# Tuning an antibody against a bacterial calcium-binding protein

The target is a calcium-binding protein from Pseudomonadota, possibly a single domain of it: MLNFGANPAGQDLLNIAALGITSATFAANVTITANGADTVVGIGADTIHLVGVNSATVDQTDFILAT

The starting antibody Fv, numbered sequentially along each chain: VH: EVQLVESGGGLVQPGGSLRLSCAASGFTFSRHDMNWVRQAPGKGLEWVGQIGIKRDGYTTHYAESVKGRFTISRDDSKNSLYLQMNSLKTEDTAVYYCARTLYSEGHRGLYWGQGTTVTVSS VL: DIVMTQTPLSLSVTPGQPASISCKSSQSIEAPNPDRVKNWVLQKPGQSPQRLIYEISKRESGVPDRFSGSGSGTDFTLKISRVEAEDVGVYYCMQSYEQPTFGQGTKLEIK

Predicted structure:
């Protein structure tokens, strides 16, 4: 179970560092879309479906990004 | 209510040093990249630099015009952002704004503080 | 890097008349969703800058609907359908991909 937005210690992070996306480039490269009660994270042609996660609680700090 | 309050501005001679502070409240400071932006009298906005969050190793980036002379730091336990300015030049005269990076709902922009005035003059 | 060029740099408008400000970036942002980093910022006299429009065309909370944004590719535009006295100030376009950059500013005055 992923705990986005309420996890200040960085638990339950999505590690996408290998994709080369930084905090400065995140907004233009990653989509976060509501799908009912769930969230769909889009990265290029790939998607990650986050079951039971409210999209309003997800932001770039829920990811491990390139530096 | 989100607040960003800059302090430490003042009059300093060329070649001198000055340290600016920004006190943050009303949001989770440690989760946001933080920026300094300046505005010379009668001129436009110029980004000075950014510091990332702990997860990203507090990485810093600077505009070429200040690189090597300015250092950005933060203290997450005090909700504070700092700008150490060394080897000051008259062209560094400006209002300096603390700015929070906004990225909720998948967009990116800035939220601006009140500003503090730095005057570099002999 | 990405240079933002605004036109015009100064604009004097009779109250009730429309105004239009253009912004052009020196290169496109190589990403699927470049609009998400494009903003308009207003600095009213004696005040700090404040975001007016984000994601090209979305109004910040409290911004009147007489303000609108549009654009595609390297070009985006801010329009005010009926200028009012409270609209005076300097308008900046900006992008926040990697290092933020700003246009030179457009000073809007009432004549």
């Amino acid at each position: 179970m992923l705990n986005f937005g309420a996890n200040p210690a960085g638990q339950d992070l999505l590690n996408i560092a290998a994709l080369g996306i930084t905090s400065a480039t995140f907004a233009a490269n990653v989509t976060i879309t509501a799908n009912g009660a769930d969230t769909v994270v889009g990265i290029g042609a790939d998607t990650i479906h986050l079951v039971g996660v409210n999209s309003a609680t997800v932001d770039q700090t829920d990811f491990i990004l390139a530096t | 209510e989100v607040q960003l309050v800059e302090s430490g501005g003042g009059l300093v001679q060329p070649g001198g040093s000055l340290r600016l502070s920004c006190a943050a409240s009303g949001f989770t400071f440690s989760r946001h990249d933080m920026n300094w932006v300046r505005q010379a009298p009668g001129k436009g906005l110029e980004w000075v630099g950014q510091i990332g969050i702990k997860r990203d190793g507090y990485t810093t980036h600077y505009a070429e015009s200040v690189k090597g002379r300015f250092t950005i730091s933060r203290d997450d336990s005090k909700n504070s952002l700092y700008l150490q300015m060394n080897s000051l030049k008259t062209e560094d005269t400006a209002v300096y704004y603390c700015a929070r990076t906004l990225y909720s709902e998948g967009h990116r922009g800035l939220y601006w503080g009140q500003g503090t005035t730095v005057t570099v003059s002999s | 890097d990405i240079v933002m060029t605004q036109t015009p740099l100064s604009l004097s408008v009779t109250p009730g008349q429309p105004a239009s400000i253009s912004c052009k970036s020196s290169q496109s942002i190589e990403a699927p969703n470049p609009d998400r980093v494009k903003n308009w910022v207003l600095q009213k006299p004696g005040q700090s800058p404040q975001r007016l429009i984000y994601e090209i065309s979305k109004r910040e909370s409290g911004v009147p609907d007489r303000f609108s944004g549009s654009g595609s590719g390297t070009d985006f535009t801010l329009k005010i359908s009926r200028v009012e006295a409270e609209d005076v100030g300097v308008y900046y376009c900006m992008q926040s991909y990697e290092q933020p950059t700003f246009g030179q500013g457009t000073k809007l005055e009432i004549k």

All structures and outcomes here are computed predictions about the binding interface, not measurements.

## 1. Heavy R31Q + light A31Y

Heavy R31, in CDR-H1, forms a salt bridge with target D59 and hydrogen-bonds to target T61. Light A31, in CDR-L1, rests against target A28.

The variant scores below the starting design, which remains the template, the best design so far. Its placement is too uncertain to assign contacts, but losing a charge pair or crowding a small site could each be responsible.

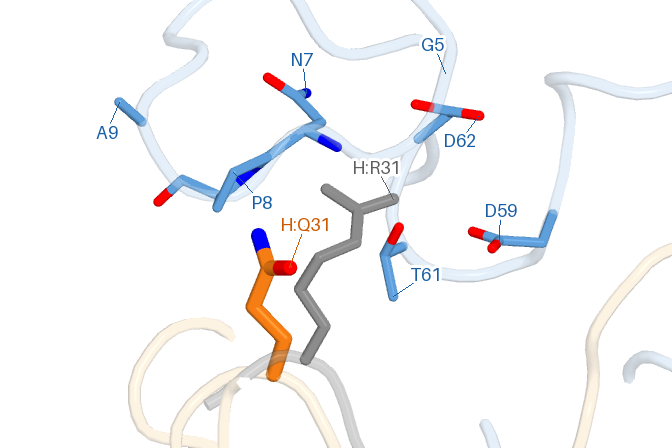
Heavy R31Q near target D59 and T61, with the old side chain gray, the new one orange and target residues blue. Only one of the repeated predictions is pictured each time, with dashes for its possible hydrogen bonds; the discussion ignores those that don't recur across predictions.

## 2. Light V37W + Y97L

Light V37 grazes target A27 and A28. Light Y97, in CDR-L3, lies against target T25 and A28 and hydrogen-bonds to target N29.

This pair is predicted to be damaging and is dropped. No reliable pose emerges, though leucine lacks tyrosine's hydrogen-bonding hydroxyl and tryptophan may be too large.

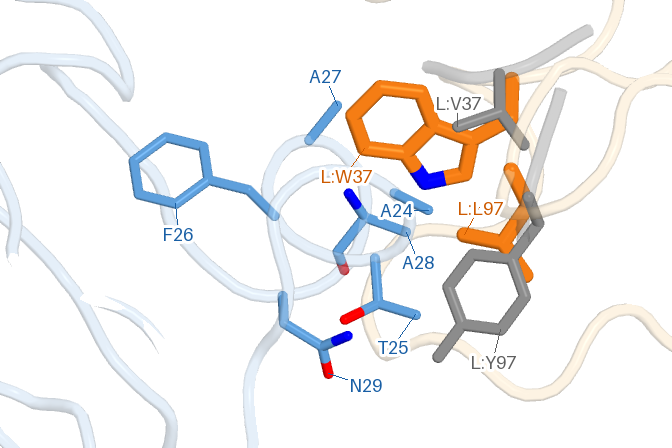
Light V37W + Y97L, overlaid on the template's pose near target T25, A28 and N29.

## 3. Heavy Y103Q + light A31Q

Heavy Y103, in CDR-H3, covers target D59, Q60 and T61, while light A31 meets target A28.

The result is a predicted loss, so the template stays. The new contacts are unresolved; flexible glutamine may be a poor replacement for either a broad ring or a compact methyl group.

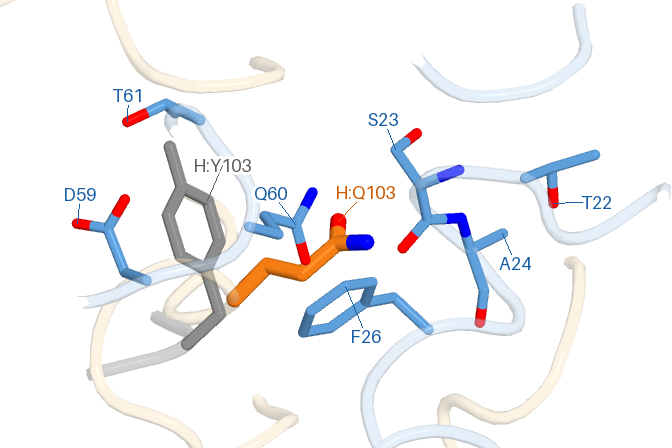
Heavy Y103Q, overlaid on the template's pose near target D59, Q60 and T61.

## 4. Heavy D33E + R108L + light P34G + E98S

Heavy D33 and R108 both hydrogen-bond to target S23. Light P34 skims target A28, and light E98 shares a backbone hydrogen bond with target A24.

The variant is predicted to bind worse and is set aside. Disturbed bonding around target S23 is plausible, but without a dependable pose the cause stays open.

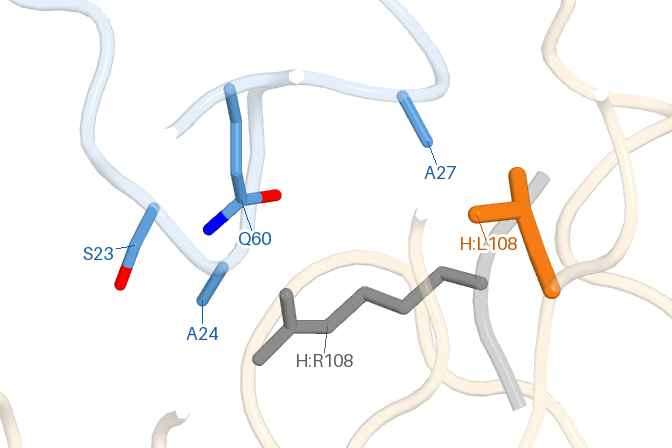
Heavy R108L, overlaid on the template's pose near target S23 and A24.

## 5. Heavy D33R + light Y97A

These substitutions reverse the charge of the residue bonded to target S23 and remove the ring covering target T25 and A28.

The combination is predicted to be deleterious and is not kept. It cannot be placed with confidence, and either change could be at fault.

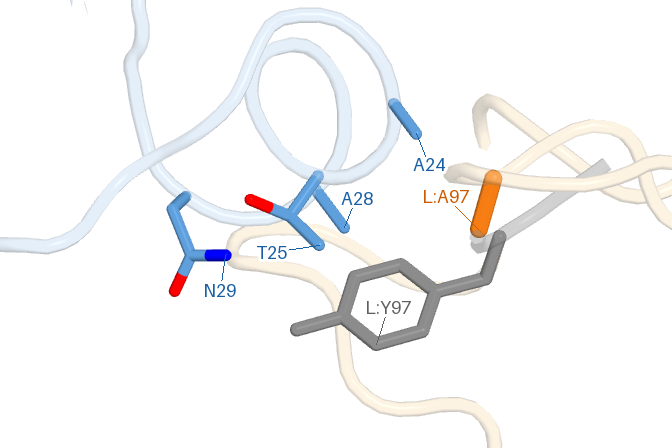
Light Y97A, overlaid on the template's pose near target T25, A28 and N29.

## 6. Heavy R108Y + light E98L

Heavy R108, in CDR-H3, bonds to the backbone of target S23 and touches target A24. Light E98, in CDR-L3, contacts target A24 and T25.

The pair is predicted to be neutral, leaving the template unchanged. Light L98 keeps the backbone bond to target A24, suggesting that it does not require glutamate. Heavy Y108 meets target A27 and heavy D56 meets target T67, perhaps offsetting losses that include heavy R31's salt bridge and light Y97's hydrogen bond.

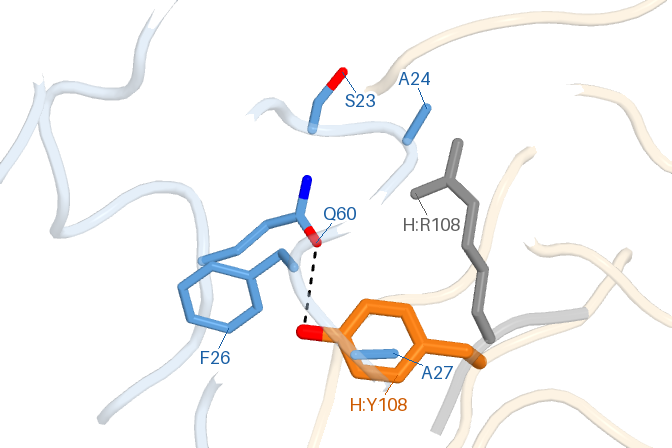
Heavy R108Y near target S23, A24 and A27.

## 7. Heavy R31S + light A31K + N33L + P34Y

Heavy R31 pairs with target D59. The three CDR-L1 residues gather around target A28, where light N33 makes a backbone hydrogen bond.

This variant scores below the template and is discarded. Its geometry is uncertain, but serine cannot form the salt bridge, and the larger light-chain residues may crowd the target helix.

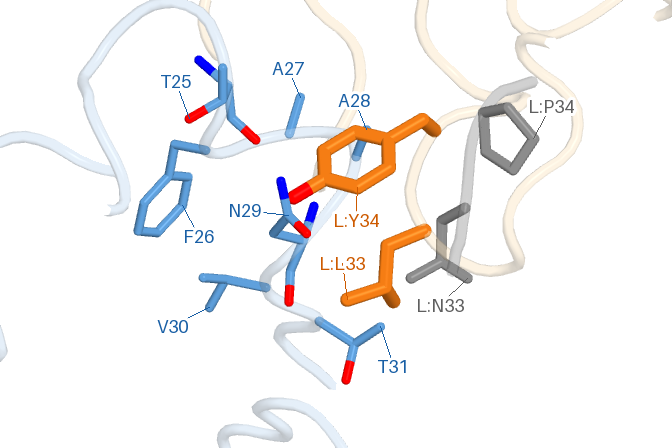
Light N33L + P34Y, overlaid on the template's pose near target A28 and N29.

## 8. Heavy D33I + light N33D + E98R

Heavy D33 hydrogen-bonds to target S23, while light N33 and E98 make backbone bonds to target A28 and A24, respectively.

Binding is predicted to be worse, and the template holds. No trustworthy pose explains why, although isoleucine's side chain cannot accept a hydrogen bond as aspartate's does.

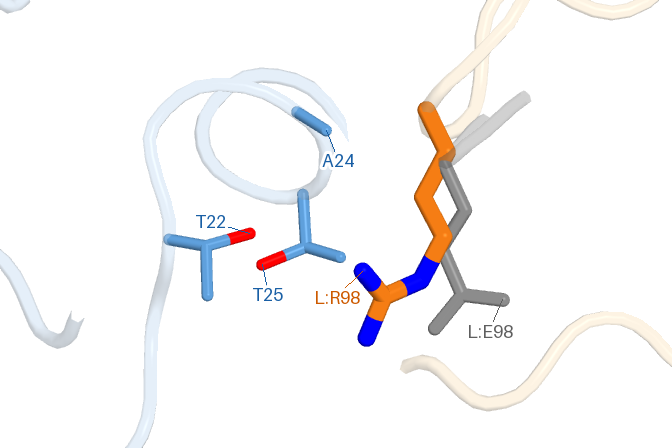
Light E98R near target T22, A24 and T25.

## 9. Heavy D56Q + T59H + E105Y + light P100W

Heavy D56, in CDR-H2, brushes target S23 and T67. The other three residues have no consistent contact with the target.

The set is predicted to be advantageous and becomes the template. Heavy Y105, in CDR-H3, now lies against target I32, T33 and S55. Heavy Q56 and H59 touch the target's C-terminal loop lightly, and light W100 stays uninvolved.

Elsewhere, heavy D33 gains a hydrogen bond to target Q60, heavy L102 meets target D59, heavy Y103 shifts its packing to target A27, and heavy R108 loses its bond to target S23. The new ring probably helps by burying more surface, though its contribution is not isolated.

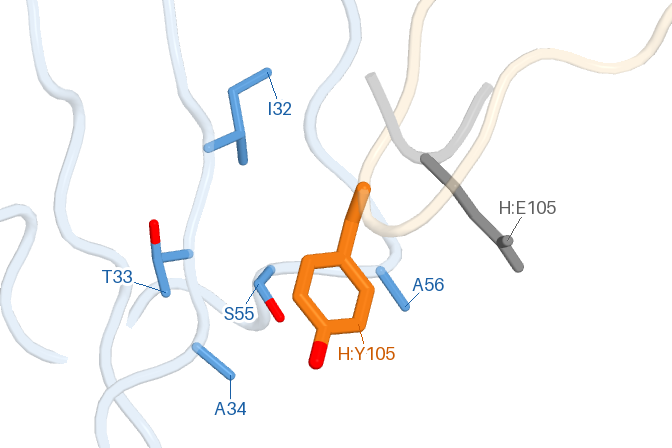
Heavy E105Y near target I32, T33 and S55.

## 10. Heavy G52S + light E30K

Neither heavy G52, in CDR-H2, nor light E30, in CDR-L1, makes a lasting contact with the target.

The pair brings a predicted gain and is carried forward. Heavy S52 only just reaches target S23 and light K30 remains out of contact, so the contacts offer little explanation.

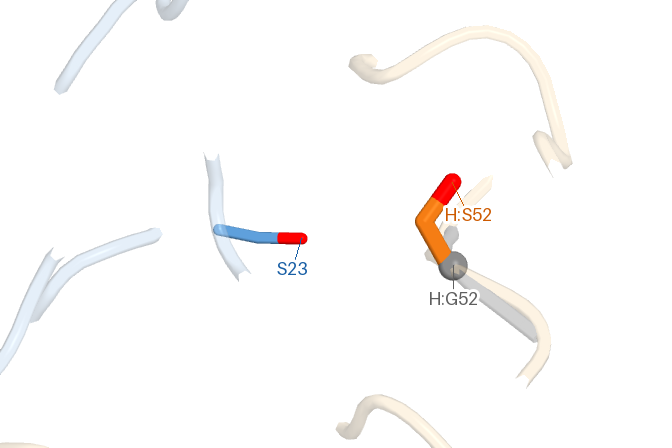
Heavy G52S near target S23.

## 11. Heavy Y103F + Y105F + light V37I + Y97L

Heavy Y103 now sits against target F26 and A27, and heavy Y105 against target I32, A34 and S55. Light V37 grazes target A27 and A28, while light Y97 hydrogen-bonds to target N29.

The predicted loss is large, and the variant is dropped. Its pose is unresolved, but these modest-looking changes remove three hydroxyls and a ring. Both variants containing light Y97L lose ground, which casts suspicion on it without proving the case.

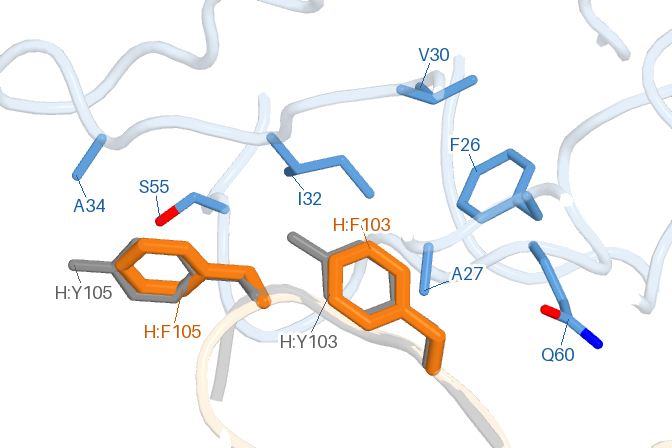
Heavy Y103F + Y105F near target F26, A27, I32 and S55.

## 12. Heavy I53N + R55V + H59N + light P34Y

In CDR-H2, heavy I53 touches target T61, heavy R55 contacts target L13 and bonds to the backbone of target T61, and heavy H59 meets target T67. Light P34 skims target A28.

The variant scores far below the template, which stays. No convincing pose is available, but valine has neither arginine's reach nor its side-chain hydrogen-bond donors, one possible cause among several.

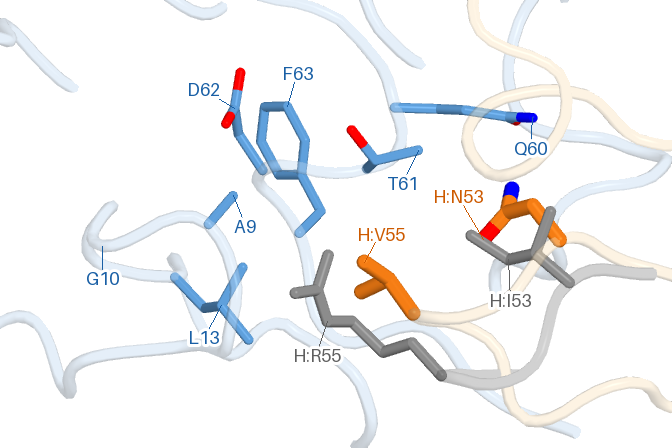
Heavy I53N + R55V near target L13 and T61.

## 13. Heavy G109D + light E60D

Heavy G109, in CDR-H3, and light E60, in CDR-L2, both lack steady contact with the target.

The pair is predicted to be beneficial and joins the template. Neither aspartate engages the target, and heavy L102 loses a contact with target Q60, so the contacts do not account for the gain.

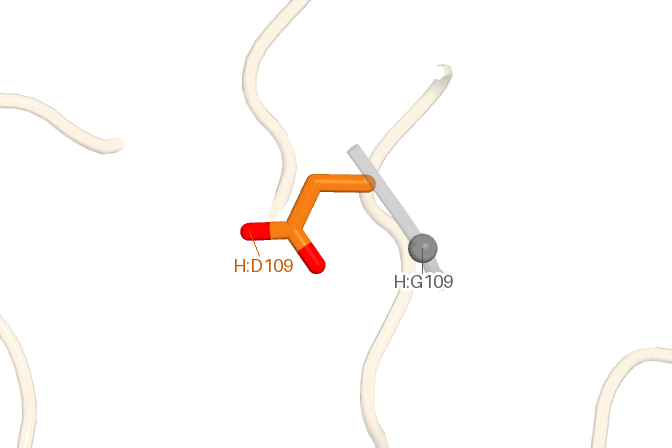
Heavy G109D, with no target residue close enough to draw.

## 14. Heavy R31K + L102I + light N33D

Heavy R31 bonds to target D59 and T61, and heavy L102 leans on target D59. Light N33 hydrogen-bonds to the backbone of target A28 through both its own backbone and its side chain.

The variant is predicted to bind far worse and is rejected. Heavy K31 keeps the salt bridge but loses the bond to target T61. Light D33 loses its side-chain bond, likely because aspartate lacks asparagine's donor, and heavy Q56 loses its bond to target L65. These losses apparently outweigh new CDR-H3 contacts, including heavy I102 against target Q60.

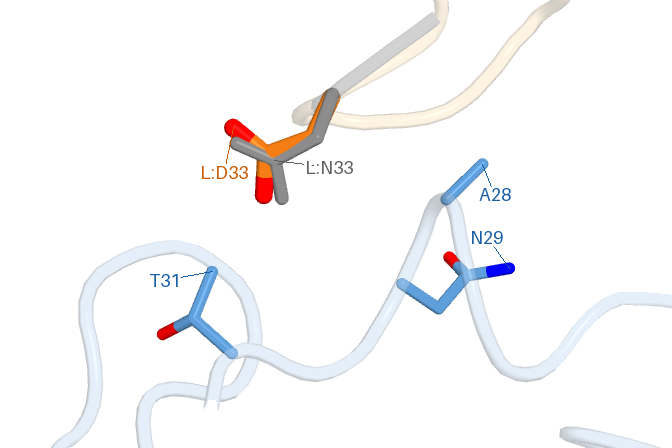
Light N33D near target A28, N29 and T31.

## 15. Heavy Q56A + light E98M

Heavy Q56 now hydrogen-bonds to the target backbone at F63 and L65. Light E98 holds target A24 through its backbone and touches target T25.

This pair is predicted to be strongly deleterious and is not adopted. Light M98 preserves those contacts, whereas heavy A56 merely brushes target T67. Losing the glutamine's hydrogen bonds is the likelier cause.

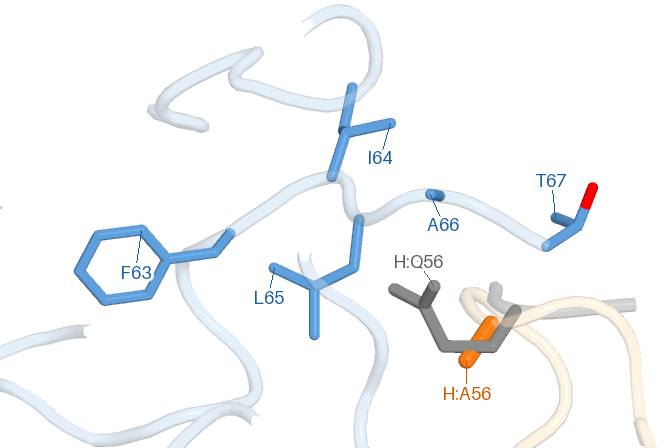
Heavy Q56A near target F63, L65 and T67.

## 16. Heavy H32Y + light P32F + R36K

Heavy H32, in CDR-H1, has no regular target contact. In CDR-L1, light P32 rests on target N29, and light R36 lightly touches target A27, A28, V30 and T31.

The variant scores above the template and replaces it. Light F32 extends its packing to target I43 and G44, and its backbone hydrogen-bonds to target A28 and N29. Light V37 settles against target A27 and A28, while light N33 retains only its backbone bond. Heavy Y32 and light K36 add no contacts, so the gain plausibly comes from light F32, which supplies a ring and the backbone NH that proline lacks.

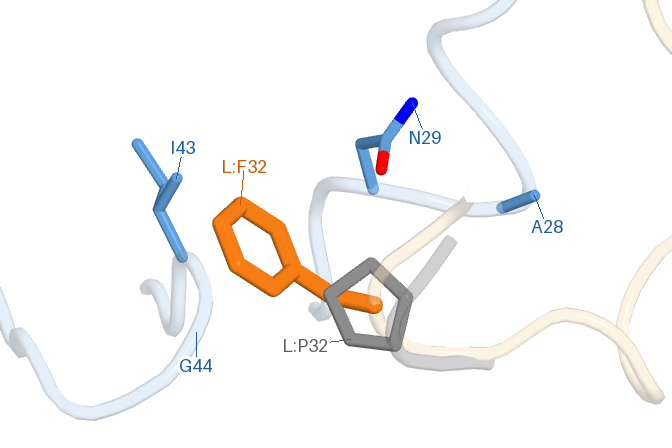
Light P32F near target A28, N29, I43 and G44.

## What this target wants from a binder

Variant 16 is the best overall and is predicted to bind far better than the start, with moderate confidence in its modelled interface. It carries heavy H32Y + G52S + D56Q + T59H + E105Y + G109D and light E30K + P32F + R36K + E60D + P100W.

Its sequence: VH: EVQLVESGGGLVQPGGSLRLSCAASGFTFSRYDMNWVRQAPGKGLEWVGQISIKRQGYHTHYAESVKGRFTISRDDSKNSLYLQMNSLKTEDTAVYYCARTLYSYGHRDLYWGQGTTVTVSS VL: DIVMTQTPLSLSVTPGQPASISCKSSQSIKAFNPDKVKNWVLQKPGQSPQRLIYEISKRDSGVPDRFSGSGSGTDFTLKISRVEAEDVGVYYCMQSYEQWTFGQGTKLEIK

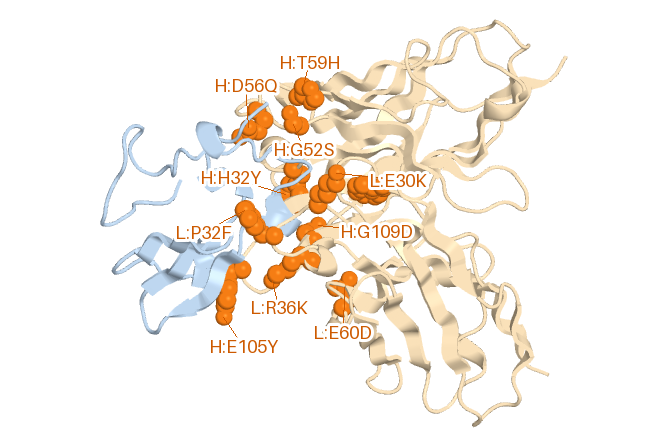
The final complex, with the target pale blue, the binder pale orange and side chains that differ from the start as orange spheres.

The predictions favor polar anchors on the heavy chain: arginine at 31 for target D59 and T61, aspartate at 33 for target S23 and Q60, and long hydrogen-bond donors at 55 and 56 for the target backbone at T61 and L65.

They also favor aromatic rings across the interface: heavy Y103 on target F26 and A27, heavy Y105 on the target strand from I32 to A34, light F32 on target I43 and G44, and light Y97 beside target T25, A28 and N29. Compact light A31 and V37 fit around target A28, while light 98 bonds through its backbone and seems less demanding.

The changes to avoid appear to be adding bulk at light 31, shortening the polar anchors, removing rings, and making similar-looking swaps that sacrifice hydrogen-bond donors. Because every variant combines substitutions, each of these preferences remains an inference.